A phenylalanine in a loop of the mitochondrial ATP synthase delta subunit from Saccharomycetales lies against the third helix of a 64-residue minibinder. Around it, the target presents a site made of strands, neighboring loops and helices that carry both aliphatic and acidic side chains. All structures and binding outcomes described here come from computation, and none has been measured.

Target sequence: MFRQSLRSIARTRTGTIGVRTYAEAVNPDVLKVSLVAPHQAIFTNKEVSQVNLPASSGEMGVLANHVPTVEELAPGVVEVIESSGTASKYFVSGGFASILPGSKLSISTVEAHPLDAFSSENIKSLLAEAQKNASSADETVAAEAAIEIEVLEALQAAVH

Starting binder sequence: SRLEELLRFMEPYGGDEAEARREFRDAERFAERYGMSPAEKERMLHRDFVTLYDVYANRAARAQ

The phenylalanine is target F118, and in the starting design it meets binder T51, D54 and V55. Earlier in helix 3, binder H46, R47 and V50 face the target helix that includes E144 and L152. Binder helix 2 reaches from target P38 and H39 across to the strand residues F96 and S108.

The first design, N58S, scores below the start. Binder N58, late in helix 3, forms a hydrogen bond to the backbone of target A117 and rests against S119. Serine is also polar but may be too short to reach that backbone. The variant cannot be placed on the target with confidence, so this remains an inference.

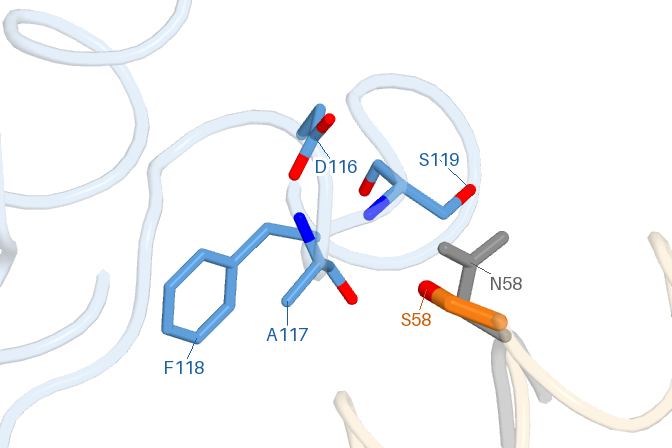
N58S laid onto the starting pose, with the old side chain in gray, the new one in orange, and target residues including A117 and S119 in blue. Here and below, any dashes link polar atoms that lie close in one sampled model; the discussion ignores those that don't recur across predictions.

N58L is also predicted to bind worse than the start. Leucine is close to asparagine in size but has no amide with which to bond to the backbone of target A117. No reliable bound arrangement emerges, although the serine and leucine results together suggest that this position uses both reach and polarity.

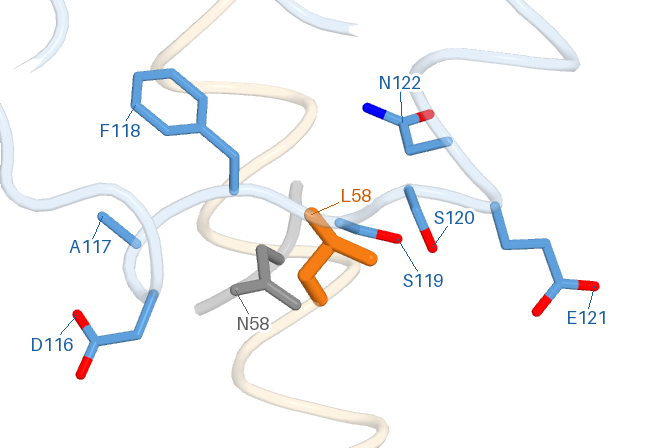
N58L superimposed on the starting pose, beside target residues D116 to N122.

D26Q+A27I, in helix 2, ranks lower than the start. Binder D26 lies against target P38 and H39 and hydrogen bonds to the histidine, while binder A27 just grazes target V110. Glutamine could disturb that bond, or isoleucine could crowd the helix away from the target. The placement of the variant is uncertain, and the two effects cannot be separated.

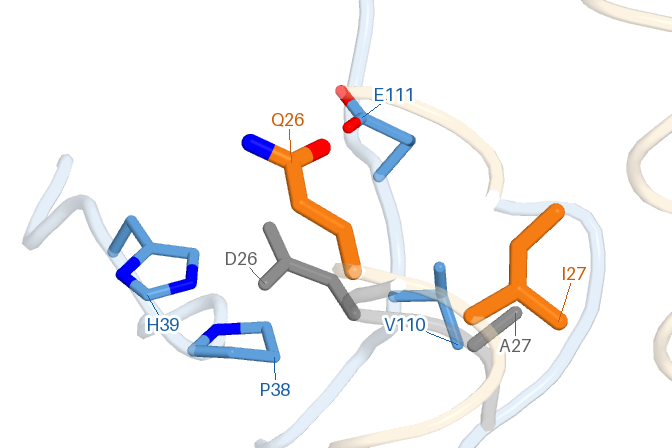
D26Q+A27I with target P38, H39, V110 and E111.

With V55W, the design scores below the start. Binder V55 fits against target H113 and F118, and an indole ring is probably too bulky for the space that valine occupies. The prediction gives no dependable position for the tryptophan.

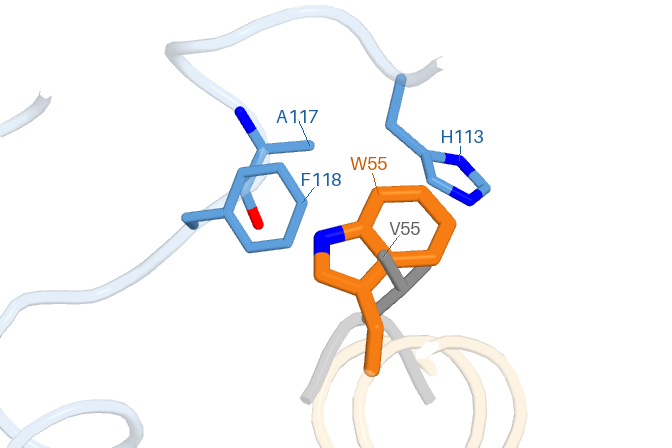
V55W near target H113, A117 and F118.

F30E is predicted to bind worse than the start. The ring of binder F30, in helix 2, covers target F96, S108, T109 and V110. Glutamate would replace a broad nonpolar face with a charge that is costly to bury. This is a plausible cause, though the variant has no trustworthy modelled complex in which to check it.

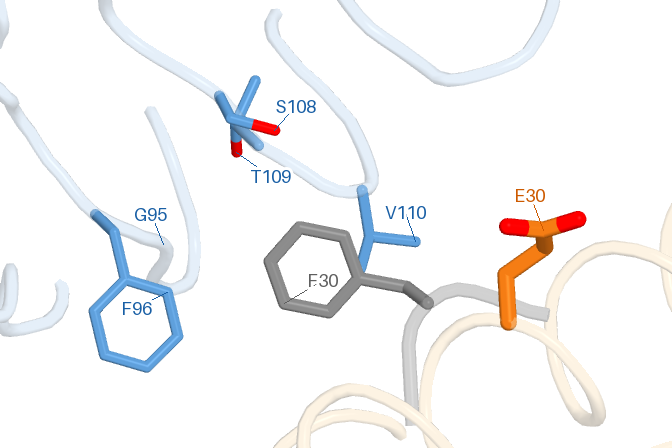
F30E overlaid on the starting pose, with target F96, S108, T109 and V110.

D54V ranks far higher than the start and becomes the best design so far. Binder D54 lies against target F118 and hydrogen bonds to N122, whereas valine keeps the F118 contact and reaches target L155. Removing a carboxylate from these hydrophobic surroundings appears to be worth much more than the lost bond. Elsewhere, binder N58 gains contact with target F118, binder D26 packs less against target H39, and binder D48 loses both its hydrogen bond to target S93 and its contact with V110.

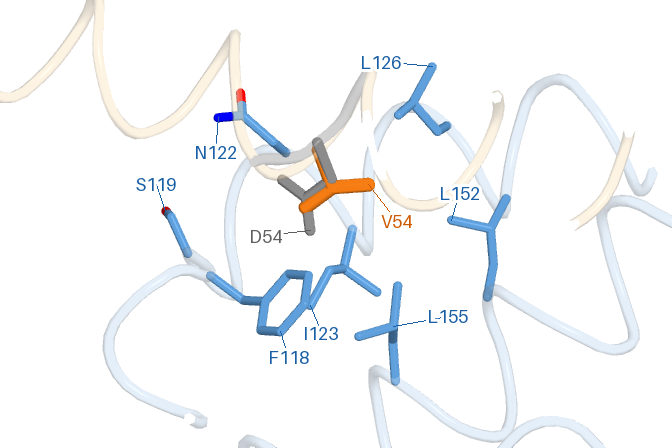
D54V among target F118, N122, L126 and L155.

Added to the D54V design, R22H+D26P scores far below it. Histidine at binder position 22 still touches target H39, as arginine does, and proline at 26 still touches target P38, but the hydrogen bond from binder D26 to H39 is gone. Proline also lacks a backbone NH and may distort helix 2. It is the likelier cause, although neither substitution is tested alone.

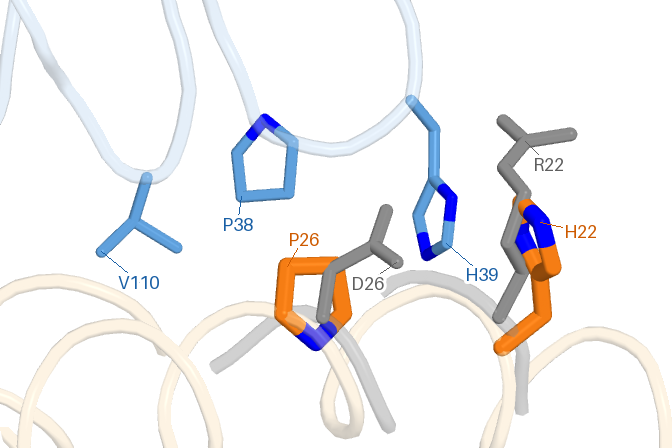
R22H+D26P beside target P38, H39 and V110.

E23N ranks level with the D54V design and is not kept. Binder E23 sits close to the like charge of target E111, and asparagine removes that pairing while making only marginal contact. Binder L52 also picks up contact with target E111. Neutralizing position 23 thus seems insufficient by itself in this background.

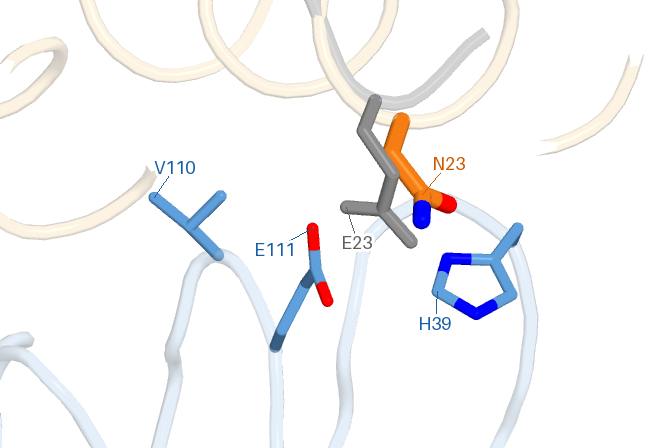
E23N with target H39, V110 and E111.

The pair F30M+N58Q is predicted to bind worse than the best design so far. Methionine retains target S108 and T109 but misses F96 and V110, which the aromatic ring covers. Glutamine moves the backbone hydrogen bond from target A117 to S119. Binder T51 loses contact with target E111, while binder E23 and D48 gain contacts with target E111 and V110, respectively. Either the reduced coverage or the shifted bond could account for the decline.

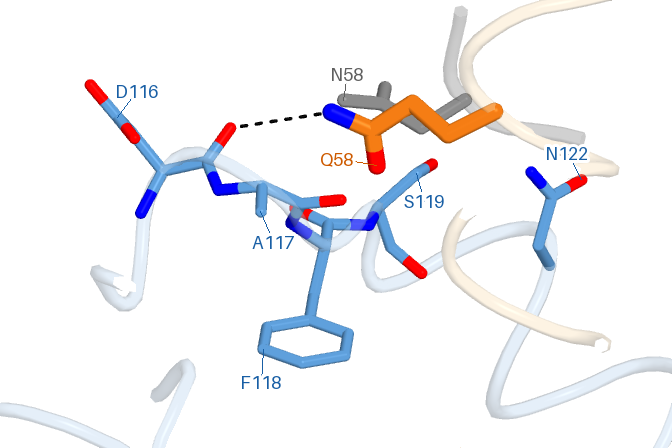
The N58Q substitution beside target A117, F118 and S119.

A57T+N58I ranks lower than the D54V design. Threonine, like alanine, only brushes target N122. Isoleucine lies against target F118 and N122 but gives up the bond to the A117 backbone. Loss of that bond would fit the other results at binder position 58, though two adjacent beta-branched residues may also weaken the helix.

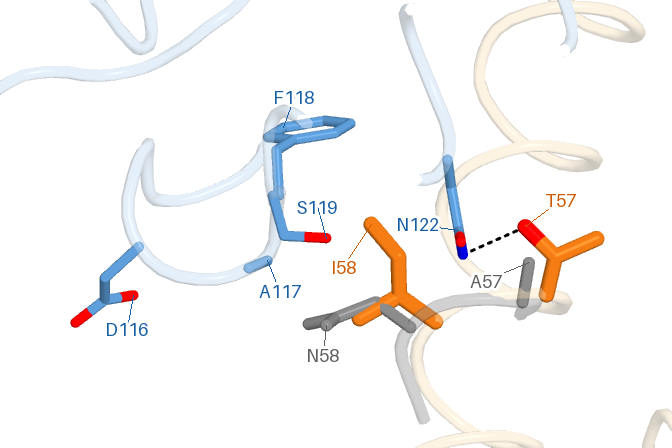
A57T+N58I with target A117, F118, S119 and N122.

A57Y leaves the ranking essentially unchanged, and alanine stays. Tyrosine turns a glancing approach to target N122 into a fuller contact, but laying a ring against this polar residue at the edge of the site apparently adds little.

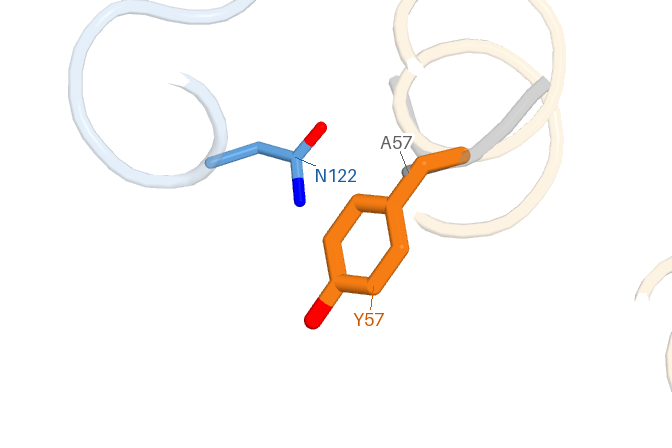
A57Y next to target N122.

R43H+R47M scores about the same as the best design so far and is not carried forward. In helix 3, binder R47 lies along target P75 and V151 and forms a salt bridge with E150. Methionine loses the bridge, keeps both nonpolar contacts and adds target I147, which binder H43 also meets more fully than R43 does. The added packing may offset the lost charge pair, or the pair may contribute little.

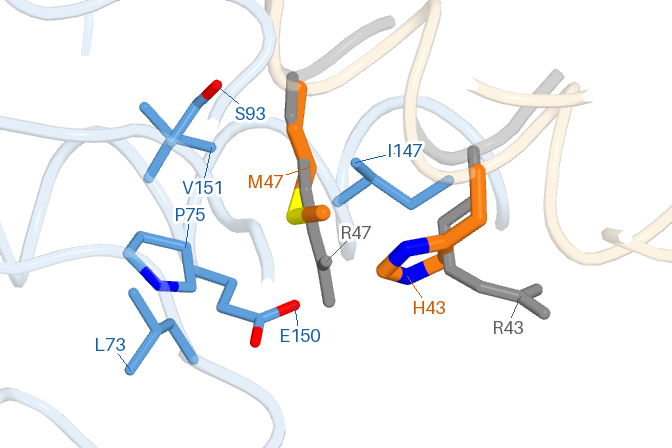
R43H+R47M with target P75, I147, E150 and V151.

D48I is predicted to bind better than the D54V design and is retained. Binder D48, in helix 3, presses a negative charge against target E111 and no longer bonds to S93 in this background. Isoleucine packs against both target V110 and E111, probably relieving repulsion while covering nonpolar surface. Target V110 also gains binder A27 as a partner and loses binder M44.

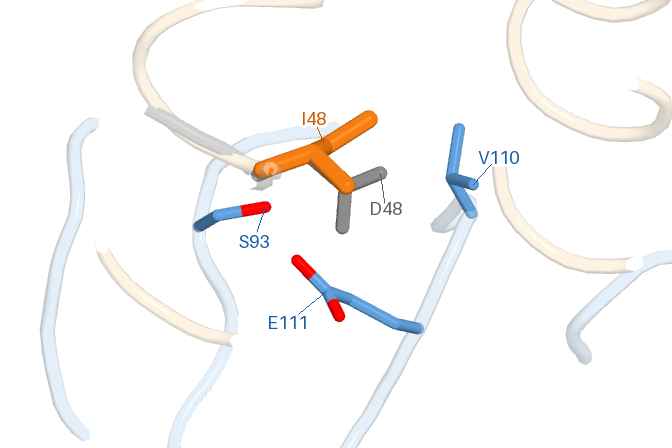
D48I beside target S93, V110 and E111.

R62K ranks alongside the D48I+D54V design and is set aside. Near the binder's C terminus, arginine and lysine both make only slight contact with target D116. An exchange that preserves charge at so peripheral a position would be expected to matter little.

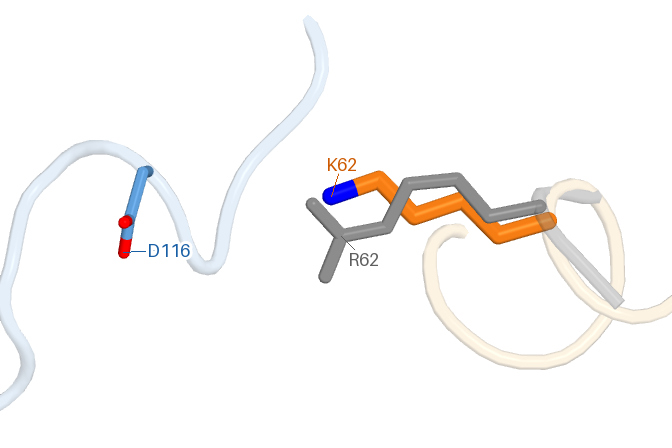
R62K near target D116.

E23I scores above D48I+D54V and joins the best design so far. It removes the binder carboxylate near target E111, yet isoleucine only skims target V110 and E111, so direct contacts explain little of the gain. Asparagine removes the same charge without benefit. The difference may lie in isoleucine's nonpolar surface, its better fit to a helix, or the presence of binder I48, which the E23N design lacks.

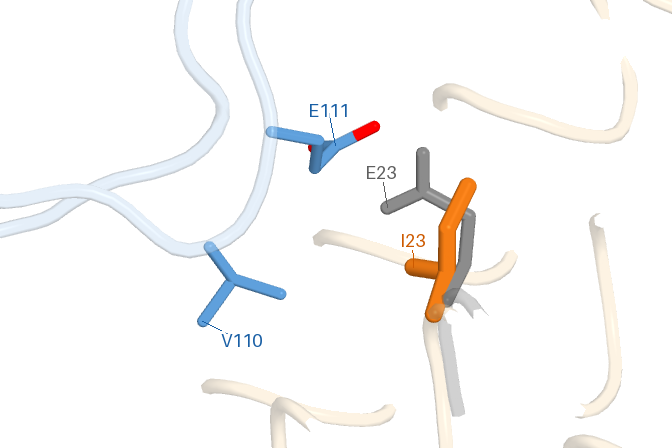
E23I with target V110 and E111.

With T51V, predicted binding is about equal to that of E23I+D48I+D54V, and threonine remains. Both side chains contact target F91 and F118, and valine adds S93. Their similar branched shape seems to matter more here than the threonine hydroxyl.

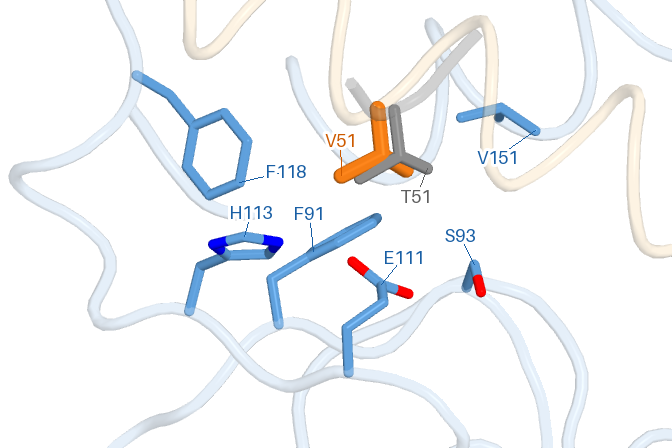
T51V among target F91, S93, E111 and F118.

Y34N+R47G ranks lower than the best design so far. Asparagine keeps contact with target F96 but loses the hydrogen bond that binder Y34 makes to target S108. Glycine gives up the packing against target P75 and V151 along with the E150 salt bridge, and may loosen helix 3. Further losses include the contacts of binder M36 with target F96 and binder V54 with target L155, and a salt bridge from binder R43 to target E72. Either substitution could be responsible.

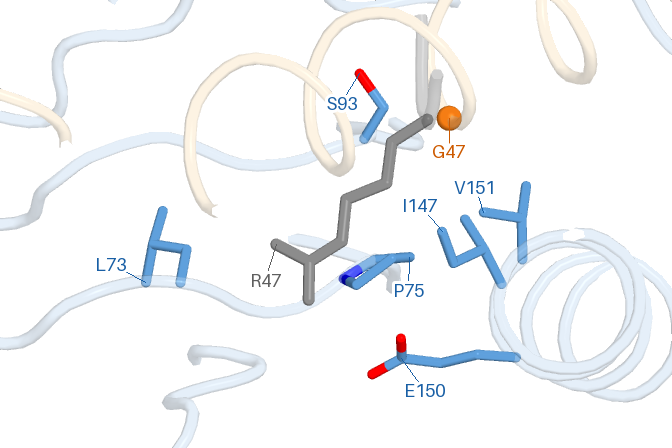
The R47G substitution with target P75, I147, E150 and V151.

V54A scores on a par with the best design so far, which keeps its valine. Alanine still touches target F118 but no longer reaches L155. That contact therefore looks dispensable, suggesting that the large gain from D54V comes mainly from replacing aspartate with a nonpolar residue.

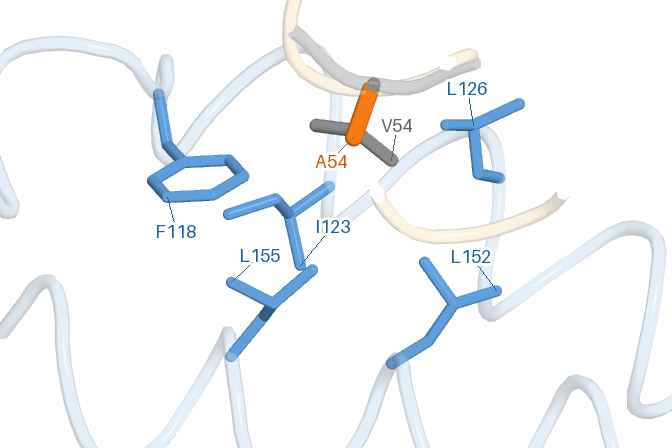
V54A near target F118, L126 and L155.

F49M+Y53K is predicted to bind better than E23I+D48I+D54V, and both substitutions are kept. Binder F49 has no consistent target contact, and methionine only approaches target E148. Lysine largely gives up the contact of binder Y53 with target L126, which binder F9 from helix 1 now takes up. Binder A57 gains target N122, while binder N58 loses target S119 and binder E5 comes near the like charge of target E148. The gain may reflect a resettling of the helices, but it cannot be assigned to either substitution.

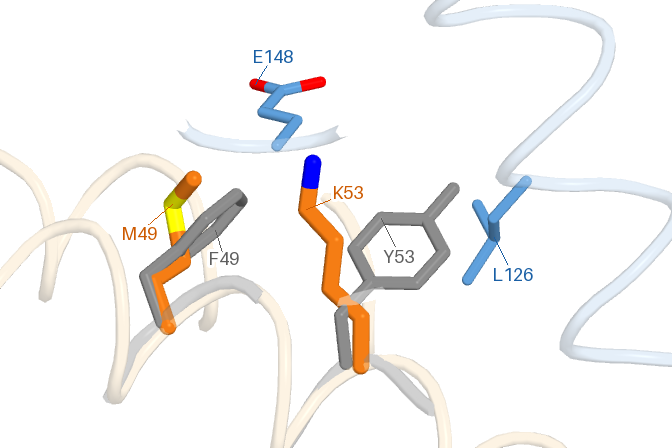
F49M+Y53K with target L126 and E148.

The best design overall is E23I+D48I+F49M+Y53K+D54V. It ranks far higher than the start, and its interface is predicted with confidence.

Final binder sequence: SRLEELLRFMEPYGGDEAEARRIFRDAERFAERYGMSPAEKERMLHRIMVTLKVVYANRAARAQ

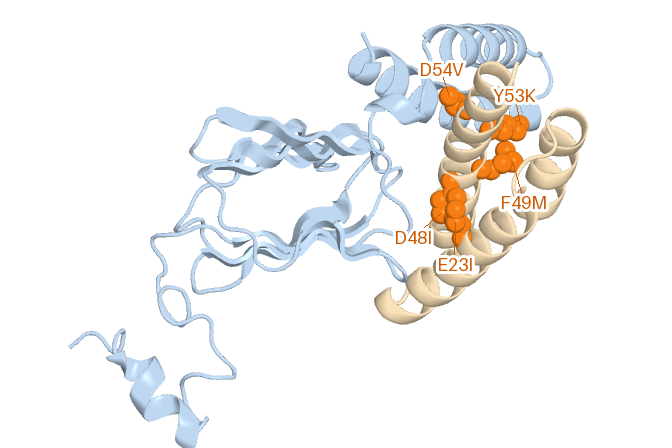
The final complex, with the target in pale blue, the binder in pale orange, and side chains that differ from the start as orange spheres.

The predictions favor a binder that presents compact, uncharged side chains to target F118, V110 and E111. On the binder, this means valine or alanine at 54, threonine or valine at 51, valine at 55, and isoleucine at 48 and 23. Binder F30 supplies a broad aromatic face against target F96 and its neighbors, and position 47 appears to suit a long side chain over target P75 and V151. Binder M49 and K53 are favored as a pair, with binder F9 covering target L126.

Around this core, the higher-ranking designs keep hydrogen bonds from binder N58 to the target A117 backbone, binder D26 to target H39, and binder Y34 to target S108. Of these positions, only 58 is tested by itself. The predictions argue against acidic residues at binder positions 30, 48 and 54, tryptophan at 55, and serine or leucine at 58. Proline and glycine within the contacting helices are also best avoided, although the evidence for each comes from a double substitution.